A minibinder against a tetracycline repressor-like protein from Actinomycetes

The starting design is a helical minibinder of 83 residues that sits mainly with its second and third helices against the target, a tetracycline repressor-like C-terminal domain-containing protein from Actinomycetes.

Target: MTFPEVSTELRQSLERHRFSLRPQPDARPGEEIVGVVLEDGGETFHAGRVDHHLGLWSAFAVVRNTGLFRLDEMGRHESFEDAVLDVLMSFTYVE

Starting design: MNAEEVLKELIKAAKSKGPSVKQAKKLLSLVKKSGEESAQSKVIIFMDYVGVKSPEIKEKVKSLSKEELIKVLEELIEFIKSN

Here is the predicted structure of the unmutated complex.
């Protein structure tokens, strides 16, 4: 499974902040899911994901809400790159 | 001084990369909802995205208060809307 190309700038930002993109297997037909994964302190965390459905990419990020971490929808985007950027900026795992 | 330098570099990068008003407004919204360290980190991620490579400028972001970051981003948004 593949995902849309990202700009050089986004690719560099992912690498500098130890993020990677991982396509998720077994998505339903007409859906694509790409995980946004953080490597921190030798551990791997899912920082969020972007889901493609009906022509839109929905960005979901792990955020801290009332002392708990939860996966929340941050926005919907026509652009894969915009959705990935939204996840990167929204993620609050270590706040 | 540090806020002006950060803004200058963001404007320079915006002329080259051309981030959208939507992207910059999303960042501002997130910074407003964040604690100070998180706000600084989010701005640094955005700087990488728009192509600001200077470690010195990124270190200067860490010296800015949340209020200073908000003002910088508001001015950046006005620049993008006007250009």
């Amino acid at each position: 499974m593949t995902f849309p190309e990202v700009s050089t700038e986004l690719r560099q930002s992912l690498e500098r902040h130890r993020f990677s993109l991982r396509p998720q297997p077994d998505a339903r037909p007409g859906e694509e899911i790409v995980g946004v994964v953080l490597e921190d302190g030798g551990e791997t965390f899912h920082a969020g994901r972007v889901d493609h459905h009906l022509g839109l990419w929905s960005a979901f990020a792990v955020v801290r809400n009332t002392g708990l971490f939860r996966l929340d929808e941050m926005g919907r985007h026509e652009s894969f790159e915009d959705a990935v950027l939204d996840v990167l900026m929204s993620f609050t795992y270590v706040e | 001084m540090n806020a002006e330098e950060v803004l200058k570099e963001l404007i320079k990068a915006a002329k080259s990369k051309g981030p959208s008003v939507k992207q910059a407004k999303k960042l501002l919204s997130l910074v407003k909802k964040s604690g100070e360290e998180s706000a600084q980190s989010k701005v640094i991620i955005f700087m990488d995205y728009v192509g600001v490579k200077s470690p010195e400028i990124k270190e200067k972001v860490k010296s800015l208060s949340k209020e200073e970051l908000i003002k910088v981003l508001e001015e950046l948004i006005e620049f993008i809307k006007s250009n």

The target's Met89 lies among the binder's Lys26, Leu27 and Leu30 from helix 2 and Phe46 from helix 3. Lys26 also forms a salt bridge with target Asp86. Along helix 3, Ile45 rests against the target's His17 and Leu88, Asp48 pairs with its Arg16, and Tyr49 lies over its Leu10, Glu81 and Leu85. Every structure and every change in binding described here is a computed prediction, not a measurement. Each step modifies the best design so far, called the template.

The first step puts threonine in place of Ser38 and phenylalanine in place of Ile45, both in helix 3, and is predicted to improve binding. Ser38 only grazes target Glu95, and the threonine has no lasting partner. Phe45 keeps the isoleucine's contacts with target His17 and Leu88 and also reaches Met89. A larger hydrophobic face is the likelier source of the gain, although this step does not separate the substitutions. Both enter the template.

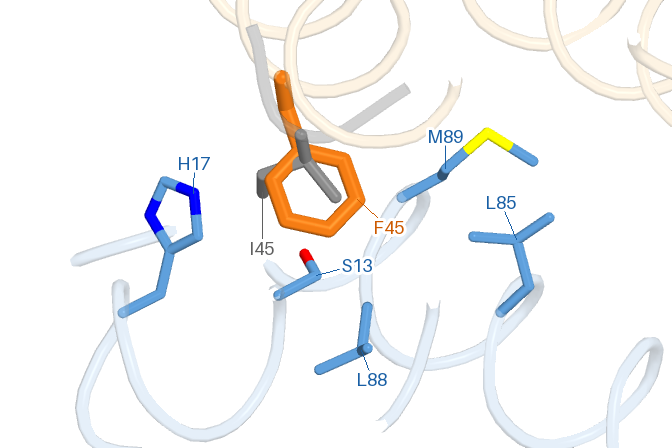
Phenylalanine in place of Ile45 near target His17, Leu88 and Met89, with the old side chain gray, the new one orange and target residues blue. Dashes in these pictures mark polar contacts in a single prediction; the description keeps to bonds found in a majority of the models.

With asparagine in place of Lys17 in helix 1 and tyrosine in place of Asp48 in helix 3, predicted binding is much weaker. In the template, Lys17 hardly meets target Glu9, whereas Asp48 has a salt bridge to target Arg16 and a hydrogen bond to His17. A bulky neutral ring cannot supply that charge pairing, which may matter, but the variant cannot be placed reliably and either substitution could be responsible.

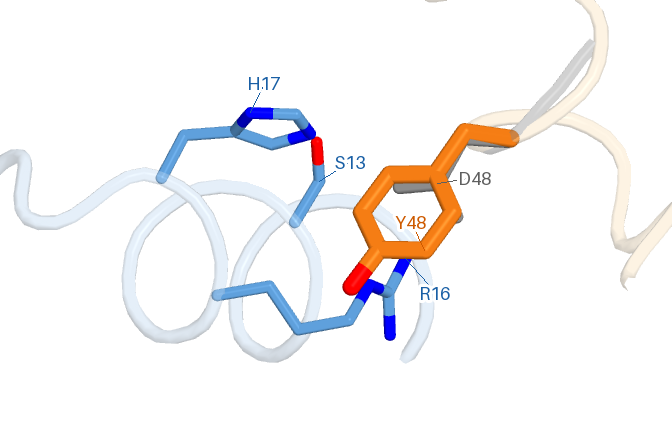
Tyrosine in place of Asp48, laid onto the template's pose beside target Ser13, Arg16 and His17.

Lysine in place of Glu37, in helix 3, leaves predicted affinity about the same. Neither side chain holds a steady contact with the target, which probably explains why reversing the charge matters so little. The template keeps its glutamate.

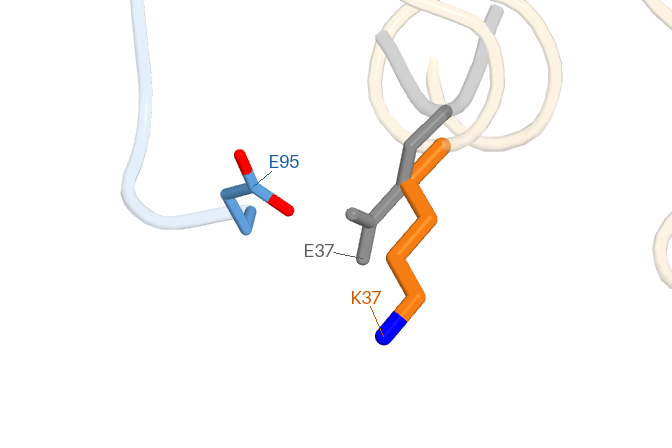
Lysine in place of Glu37, shown with target Glu95.

Alanine in place of Lys26, together with methionine in place of Phe45, is strongly disfavored by the calculation. The template's lysine pairs with target Asp86 and donates a hydrogen bond to the backbone of Met74, and an alanine side chain can do neither. Methionine replaces the rigid ring against target His17, Leu88 and Met89 with a flexible chain. Both helices plausibly lose support, though no dependable model of the complex emerges to show it.

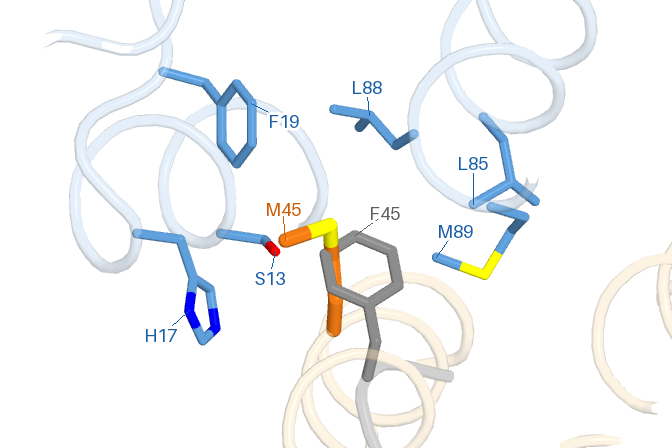
Methionine in place of Phe45 among target His17, Phe19, Leu88 and Met89.

Glycine in place of Leu30, in helix 2, gives higher predicted affinity. The leucine lies against target Met89 and Ser90, while glycine only brushes Met89. New contacts appear on helix 3, where Thr38 hydrogen-bonds to target Glu95, and Lys42 meets target Met89 and bonds to the backbone of Phe91. Glycine usually costs a helix some stability, but here removing the side chain may let the neighboring helix settle against the target's C-terminal tail. Gly30 is carried forward.

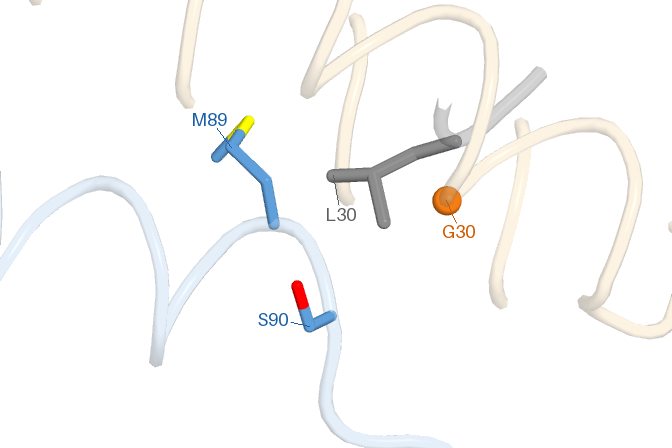
Glycine in place of Leu30, opposite target Met89 and Ser90.

Tyrosine in place of Lys42, in helix 3, is predicted to impair binding severely. The lysine hydrogen-bonds to the target backbone at Met89 and Phe91. Tyrosine bonds at Ser90 and Phe91 and adds contact with target Tyr93, while the bond from binder Thr38 to target Glu95 disappears. The contacts alone do not explain so large a loss. Possibly an ammonium group, able to donate in several directions, suits these backbone carbonyls better than a hydroxyl does.

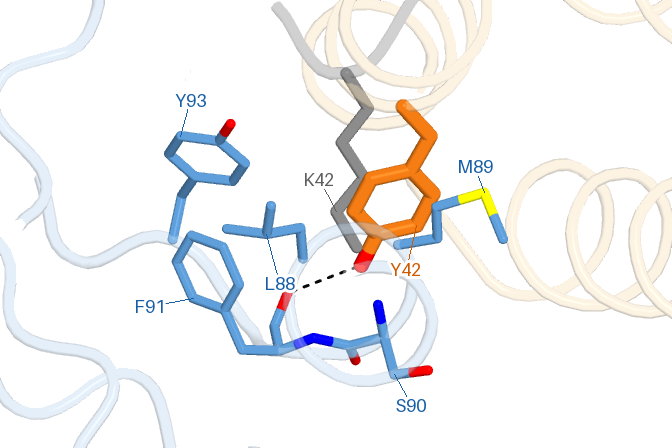
Tyrosine in place of Lys42 beside target Met89, Ser90, Phe91 and Tyr93.

The next step combines lysine in place of Glu37 with leucine in place of Ile44, and predicted binding is weaker. Position 37 again has no stable partner. Ile44, in helix 3, rests against target His17, which leucine scarcely reaches. Since Lys37 alone made little difference on an earlier template, the altered branching at position 44 is the more probable cause.

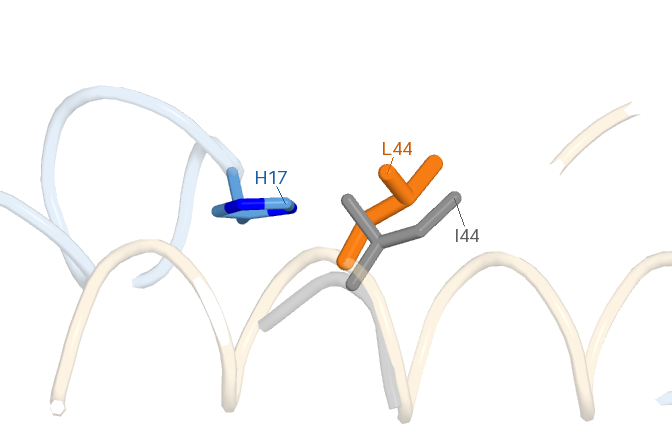
Leucine in place of Ile44, next to target His17.

Arginine in place of Lys22, in helix 2, is disfavored by the calculation. The charge is conserved, but the lysine's hydrogen bond to target His77 is lost and arginine finds no replacement. Helix 3 changes partners too: Asp48 trades target His17 for Ser13 and Glu9, and Tyr49 leaves target Glu9 and Leu10. The cost may therefore be spread across the interface.

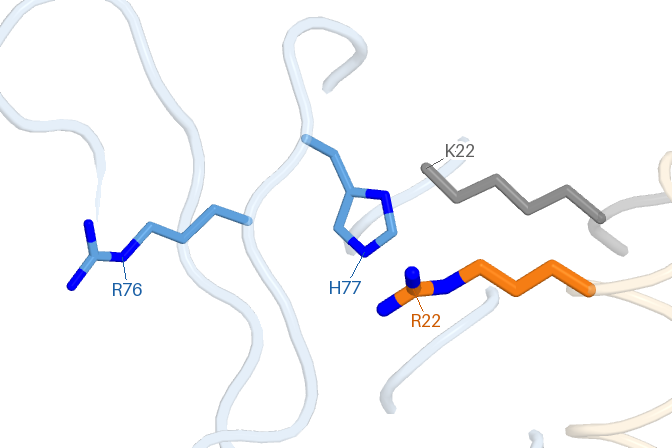
Arginine in place of Lys22 near target Arg76 and His77.

When arginine in place of Lys22 is joined by lysine in place of Gln23, predicted affinity is far lower than the template's. Gln23 hydrogen-bonds to target Asp82 and lies against Leu85, but lysine only skims them, despite a charge that could complement the aspartate. Arg22 again has no partner, and binder Asp48 loses its links to target Arg16 and His17. The larger drop suggests that Lys23 adds a penalty, at least alongside Arg22.

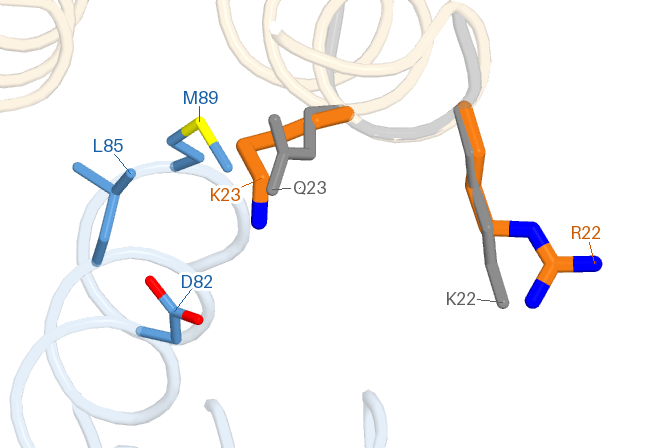
Lysine in place of Gln23 and arginine in place of Lys22, with the old binder laid onto the new pose by target Asp82, Leu85 and Met89.

Glycine in place of Tyr49, in helix 3, is favored by the calculation. The tyrosine covers target Glu9, Leu10 and Leu85 and hydrogen-bonds to Glu81, whereas glycine keeps only faint contact with Glu81 and Leu85. The links from binder Asp48 to target Arg16 and from binder Lys22 to target His77 also go. In exchange, the binder's loop residue Gly35 forms a backbone-to-backbone hydrogen bond with target Tyr93, Thr38 meets target Phe91, and Ser41 meets target His17. Removing the ring seems to let helix 3 reseat along the target. This design becomes the template.

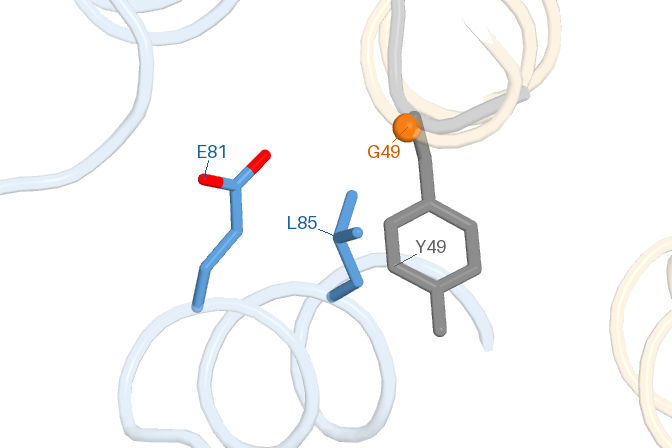
Glycine in place of Tyr49, with the old binder laid onto the new pose near target Glu81 and Leu85.

Tyrosine in place of Thr38 and phenylalanine in place of Lys42 together make predicted binding much weaker. In the template, Thr38 fits against target Phe91 and Tyr93, and Lys42 bonds to the target backbone at Leu88, Met89 and Phe91. A phenyl ring cannot donate those bonds, and the added bulk may crowd the target's tail. The variant's placement is uncertain, so neither explanation can be singled out.

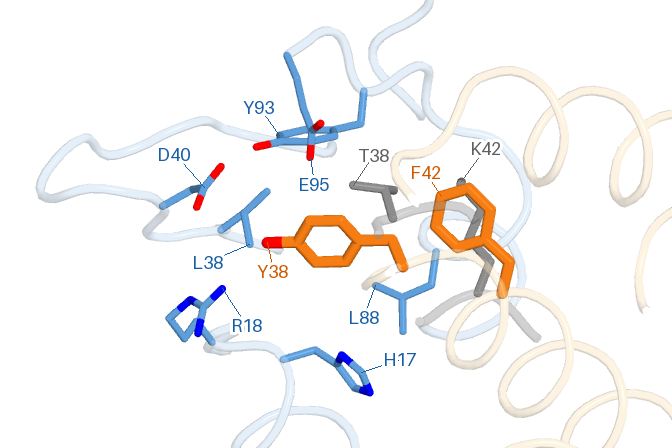
Tyrosine in place of Thr38 and phenylalanine in place of Lys42, with target residues including His17, Leu88, Tyr93 and Glu95.

Valine in place of Phe45, with arginine in place of Lys62 in helix 4, is predicted to impair binding greatly. By now Phe45 occupies a largely hydrophobic pocket lined by target Leu10, Ser13, Leu14, His17, Phe19 and Leu88, while Lys62 is only marginally in reach of target Arg16 and His17. Valine is probably too short for the pocket, but there is no trustworthy bound model, and the arginine may contribute.

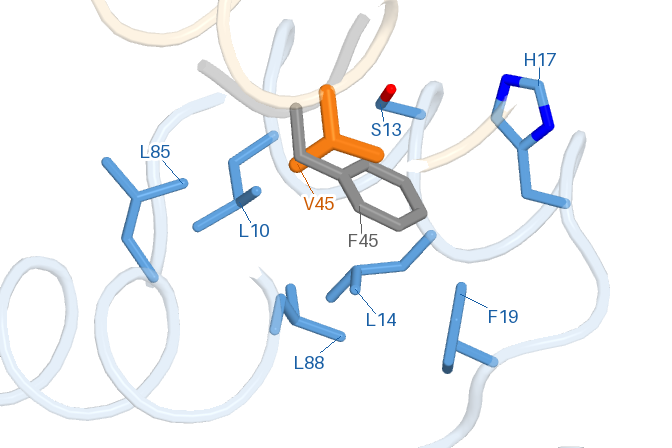
Valine in place of Phe45 amid target Leu10, Leu14, His17, Phe19 and Leu88.

With phenylalanine in place of Lys26, predicted affinity is much lower. The ring touches target His77, Asp82, Leu85, Asp86 and Met89, but gives up the salt bridge to Asp86 and the bond to the Met74 backbone. The binder shifts, gaining contacts through Lys22 and Gln23 while losing the ones recently acquired by Gly35, Thr38 and Ser41. Broad contact by a nonpolar ring appears to be a poor substitute for a positive charge on this acidic patch.

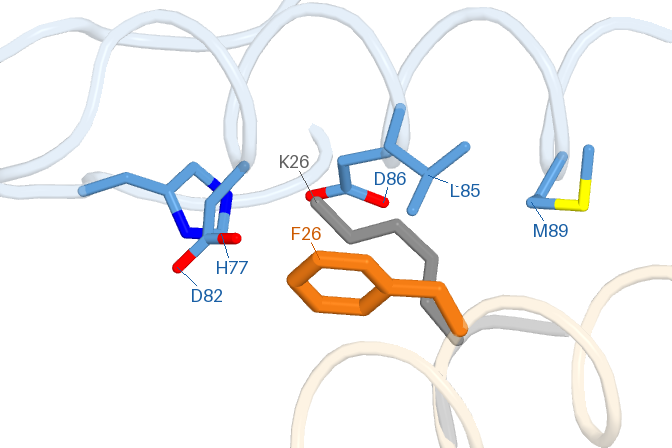
Phenylalanine in place of Lys26, with the old binder laid onto the new pose by target His77, Asp82, Leu85, Asp86 and Met89.

Isoleucine in place of Phe45, a return to the starting residue, is heavily disfavored by the calculation. Isoleucine retains target His17 and Phe19 but no longer reaches Leu10, Ser13, Leu14 or Leu88. This step isolates position 45 and suggests that hydrophobicity is not enough, with the pocket also needing the ring's reach and breadth. The methionine and valine variants are consistent with that reading.

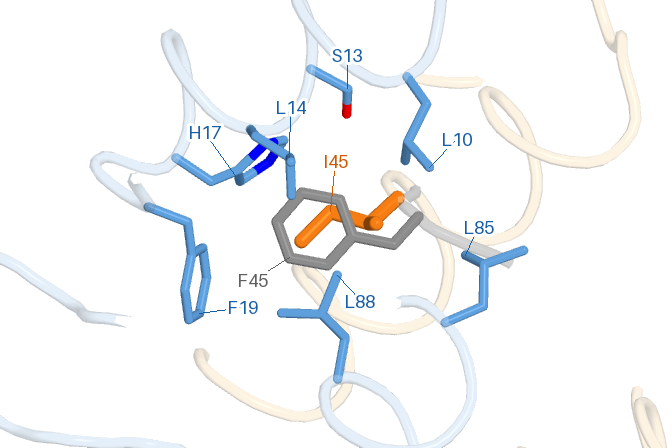
Isoleucine in place of Phe45, with target Leu10, Ser13, Leu14, His17, Phe19 and Leu88.

Phenylalanine in place of Leu27, in helix 2, leads to far weaker predicted binding. The leucine sits against target Met89. Aromatic rings often pair well with methionine, so the difficulty may be a lack of room, but the calculation finds no convincing bound arrangement to confirm this.

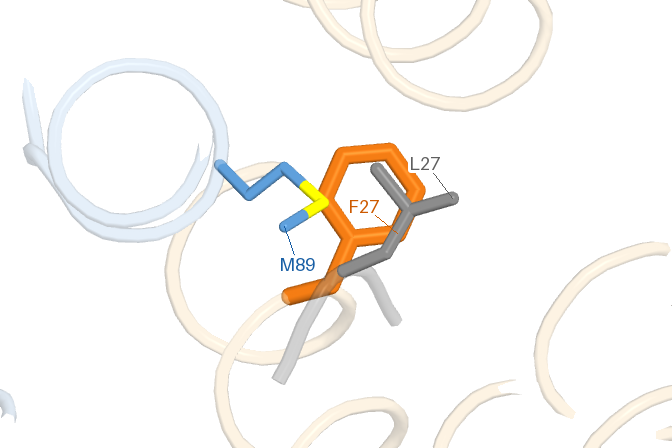
Phenylalanine in place of Leu27 beside target Met89.

Leucine in place of Ser34, in the loop between helices 2 and 3, sharply lowers predicted affinity. The serine lightly touches target Phe91 and Tyr93, and its neighbor Gly35 bonds to the target backbone. A larger side chain might obstruct that close approach or reshape the loop. With the variant's position unresolved, the cause remains open.

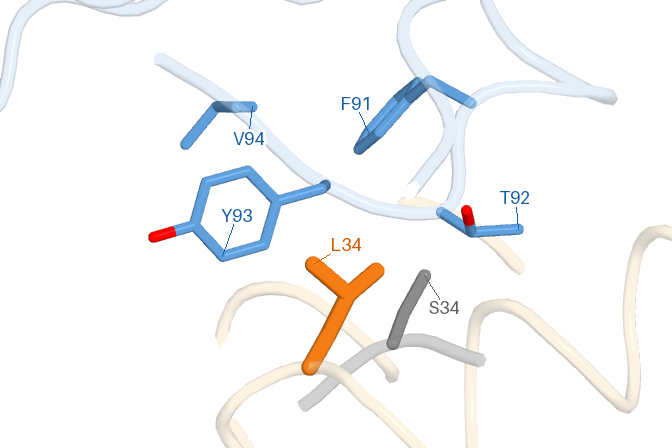
Leucine in place of Ser34 along target Phe91, Thr92, Tyr93 and Val94.

Leucine in place of Gly30 restores another starting residue and is predicted to impair binding substantially. Glycine makes only glancing contact with target Met89, and the leucine variant cannot be positioned with confidence. Earlier designs accommodated this same leucine against target Met89 and Ser90, so the present arrangement has probably come to depend on the space it vacated.

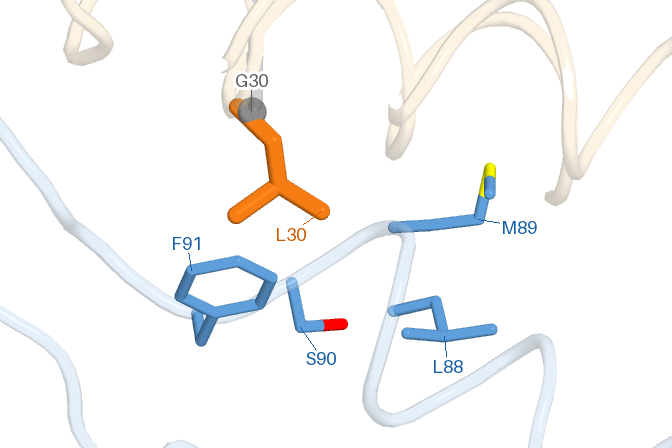
Leucine in place of Gly30, laid onto the template's pose by target Leu88, Met89, Ser90 and Phe91.

The calculation strongly disfavors alanine in place of Asp48. Alanine still touches target Glu9 and Leu10 but lacks the aspartate's hydrogen bond to Ser13, which binder Lys58 takes up instead. Farther away, Gly35 loses target Tyr93, Thr38 loses target Phe91, and Lys42 loses its bond to target Leu88. The aspartate may thus help hold all of helix 3 in register, even without its original salt bridge.

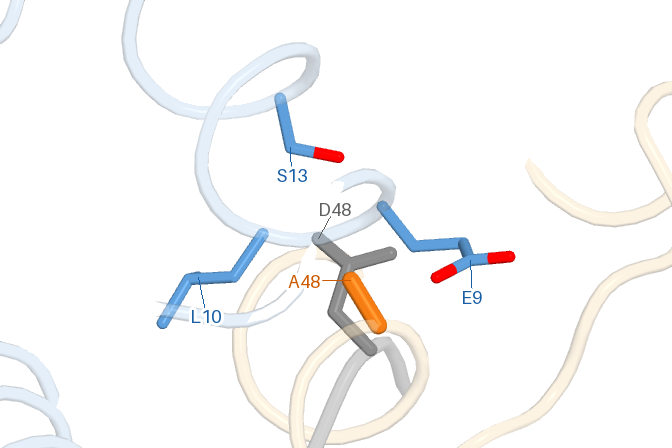
Alanine in place of Asp48 near target Glu9, Leu10 and Ser13.

With histidine in place of Lys26 and isoleucine in place of Thr38, predicted binding is far weaker. Histidine is shorter than lysine and mostly neutral, so it is unlikely to reproduce the links to target Asp86 and Met74. Isoleucine adds bulk where threonine fits against target Phe91 and Tyr93. The modelled complex is too uncertain to apportion the loss between them.

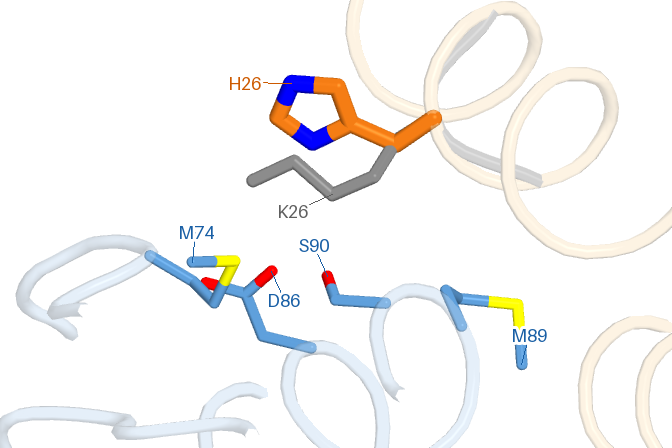
Histidine in place of Lys26, laid onto the template's pose with target Met74, Asp86, Met89 and Ser90.

The best design overall is the template from the tenth step, carrying Gly30, Thr38, Phe45 and Gly49. Its predicted binding is far stronger than that of the starting design, and its interface is modelled with confidence.

Final design: MNAEEVLKELIKAAKSKGPSVKQAKKLLSGVKKSGEETAQSKVIFFMDGVGVKSPEIKEKVKSLSKEELIKVLEELIEFIKSN

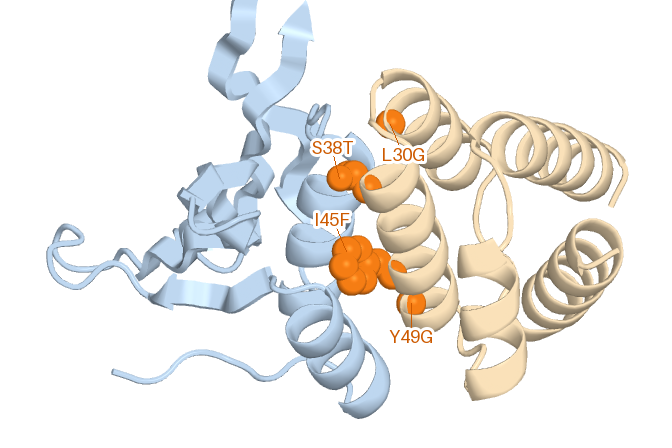
The whole final complex, with the target pale blue, the binder pale orange and the side chains that differ from the start as orange spheres.

The predictions favor a binder with an aromatic anchor supported by well-placed polar groups. Position 45 calls for phenylalanine, filling the pocket around target Leu10, Leu14, His17, Phe19 and Leu88. Lysine is preferred at 26, for target Asp86 and the Met74 backbone, and at 42, for the target backbone at Leu88, Met89 and Phe91. Aspartate at 48 supplies the bond to target Ser13. Around these, binder Leu27 and Phe46 flank target Met89, Ser41 and Ile44 meet target His17, and Lys53 pairs with target Glu9.

They also favor glycine at binder positions 30 and 49, apparently because the freed space lets Gly35, Thr38 and Lys42 engage the target's tail. The changes to avoid, on this evidence, are a smaller side chain at 45, a ring in place of either anchoring lysine, loss of the carboxylate at 48, and added bulk at 27, 30 or 34. A side chain that touches more of this target does not necessarily raise predicted affinity, so each substitution is best judged by how the whole binder sits afterward.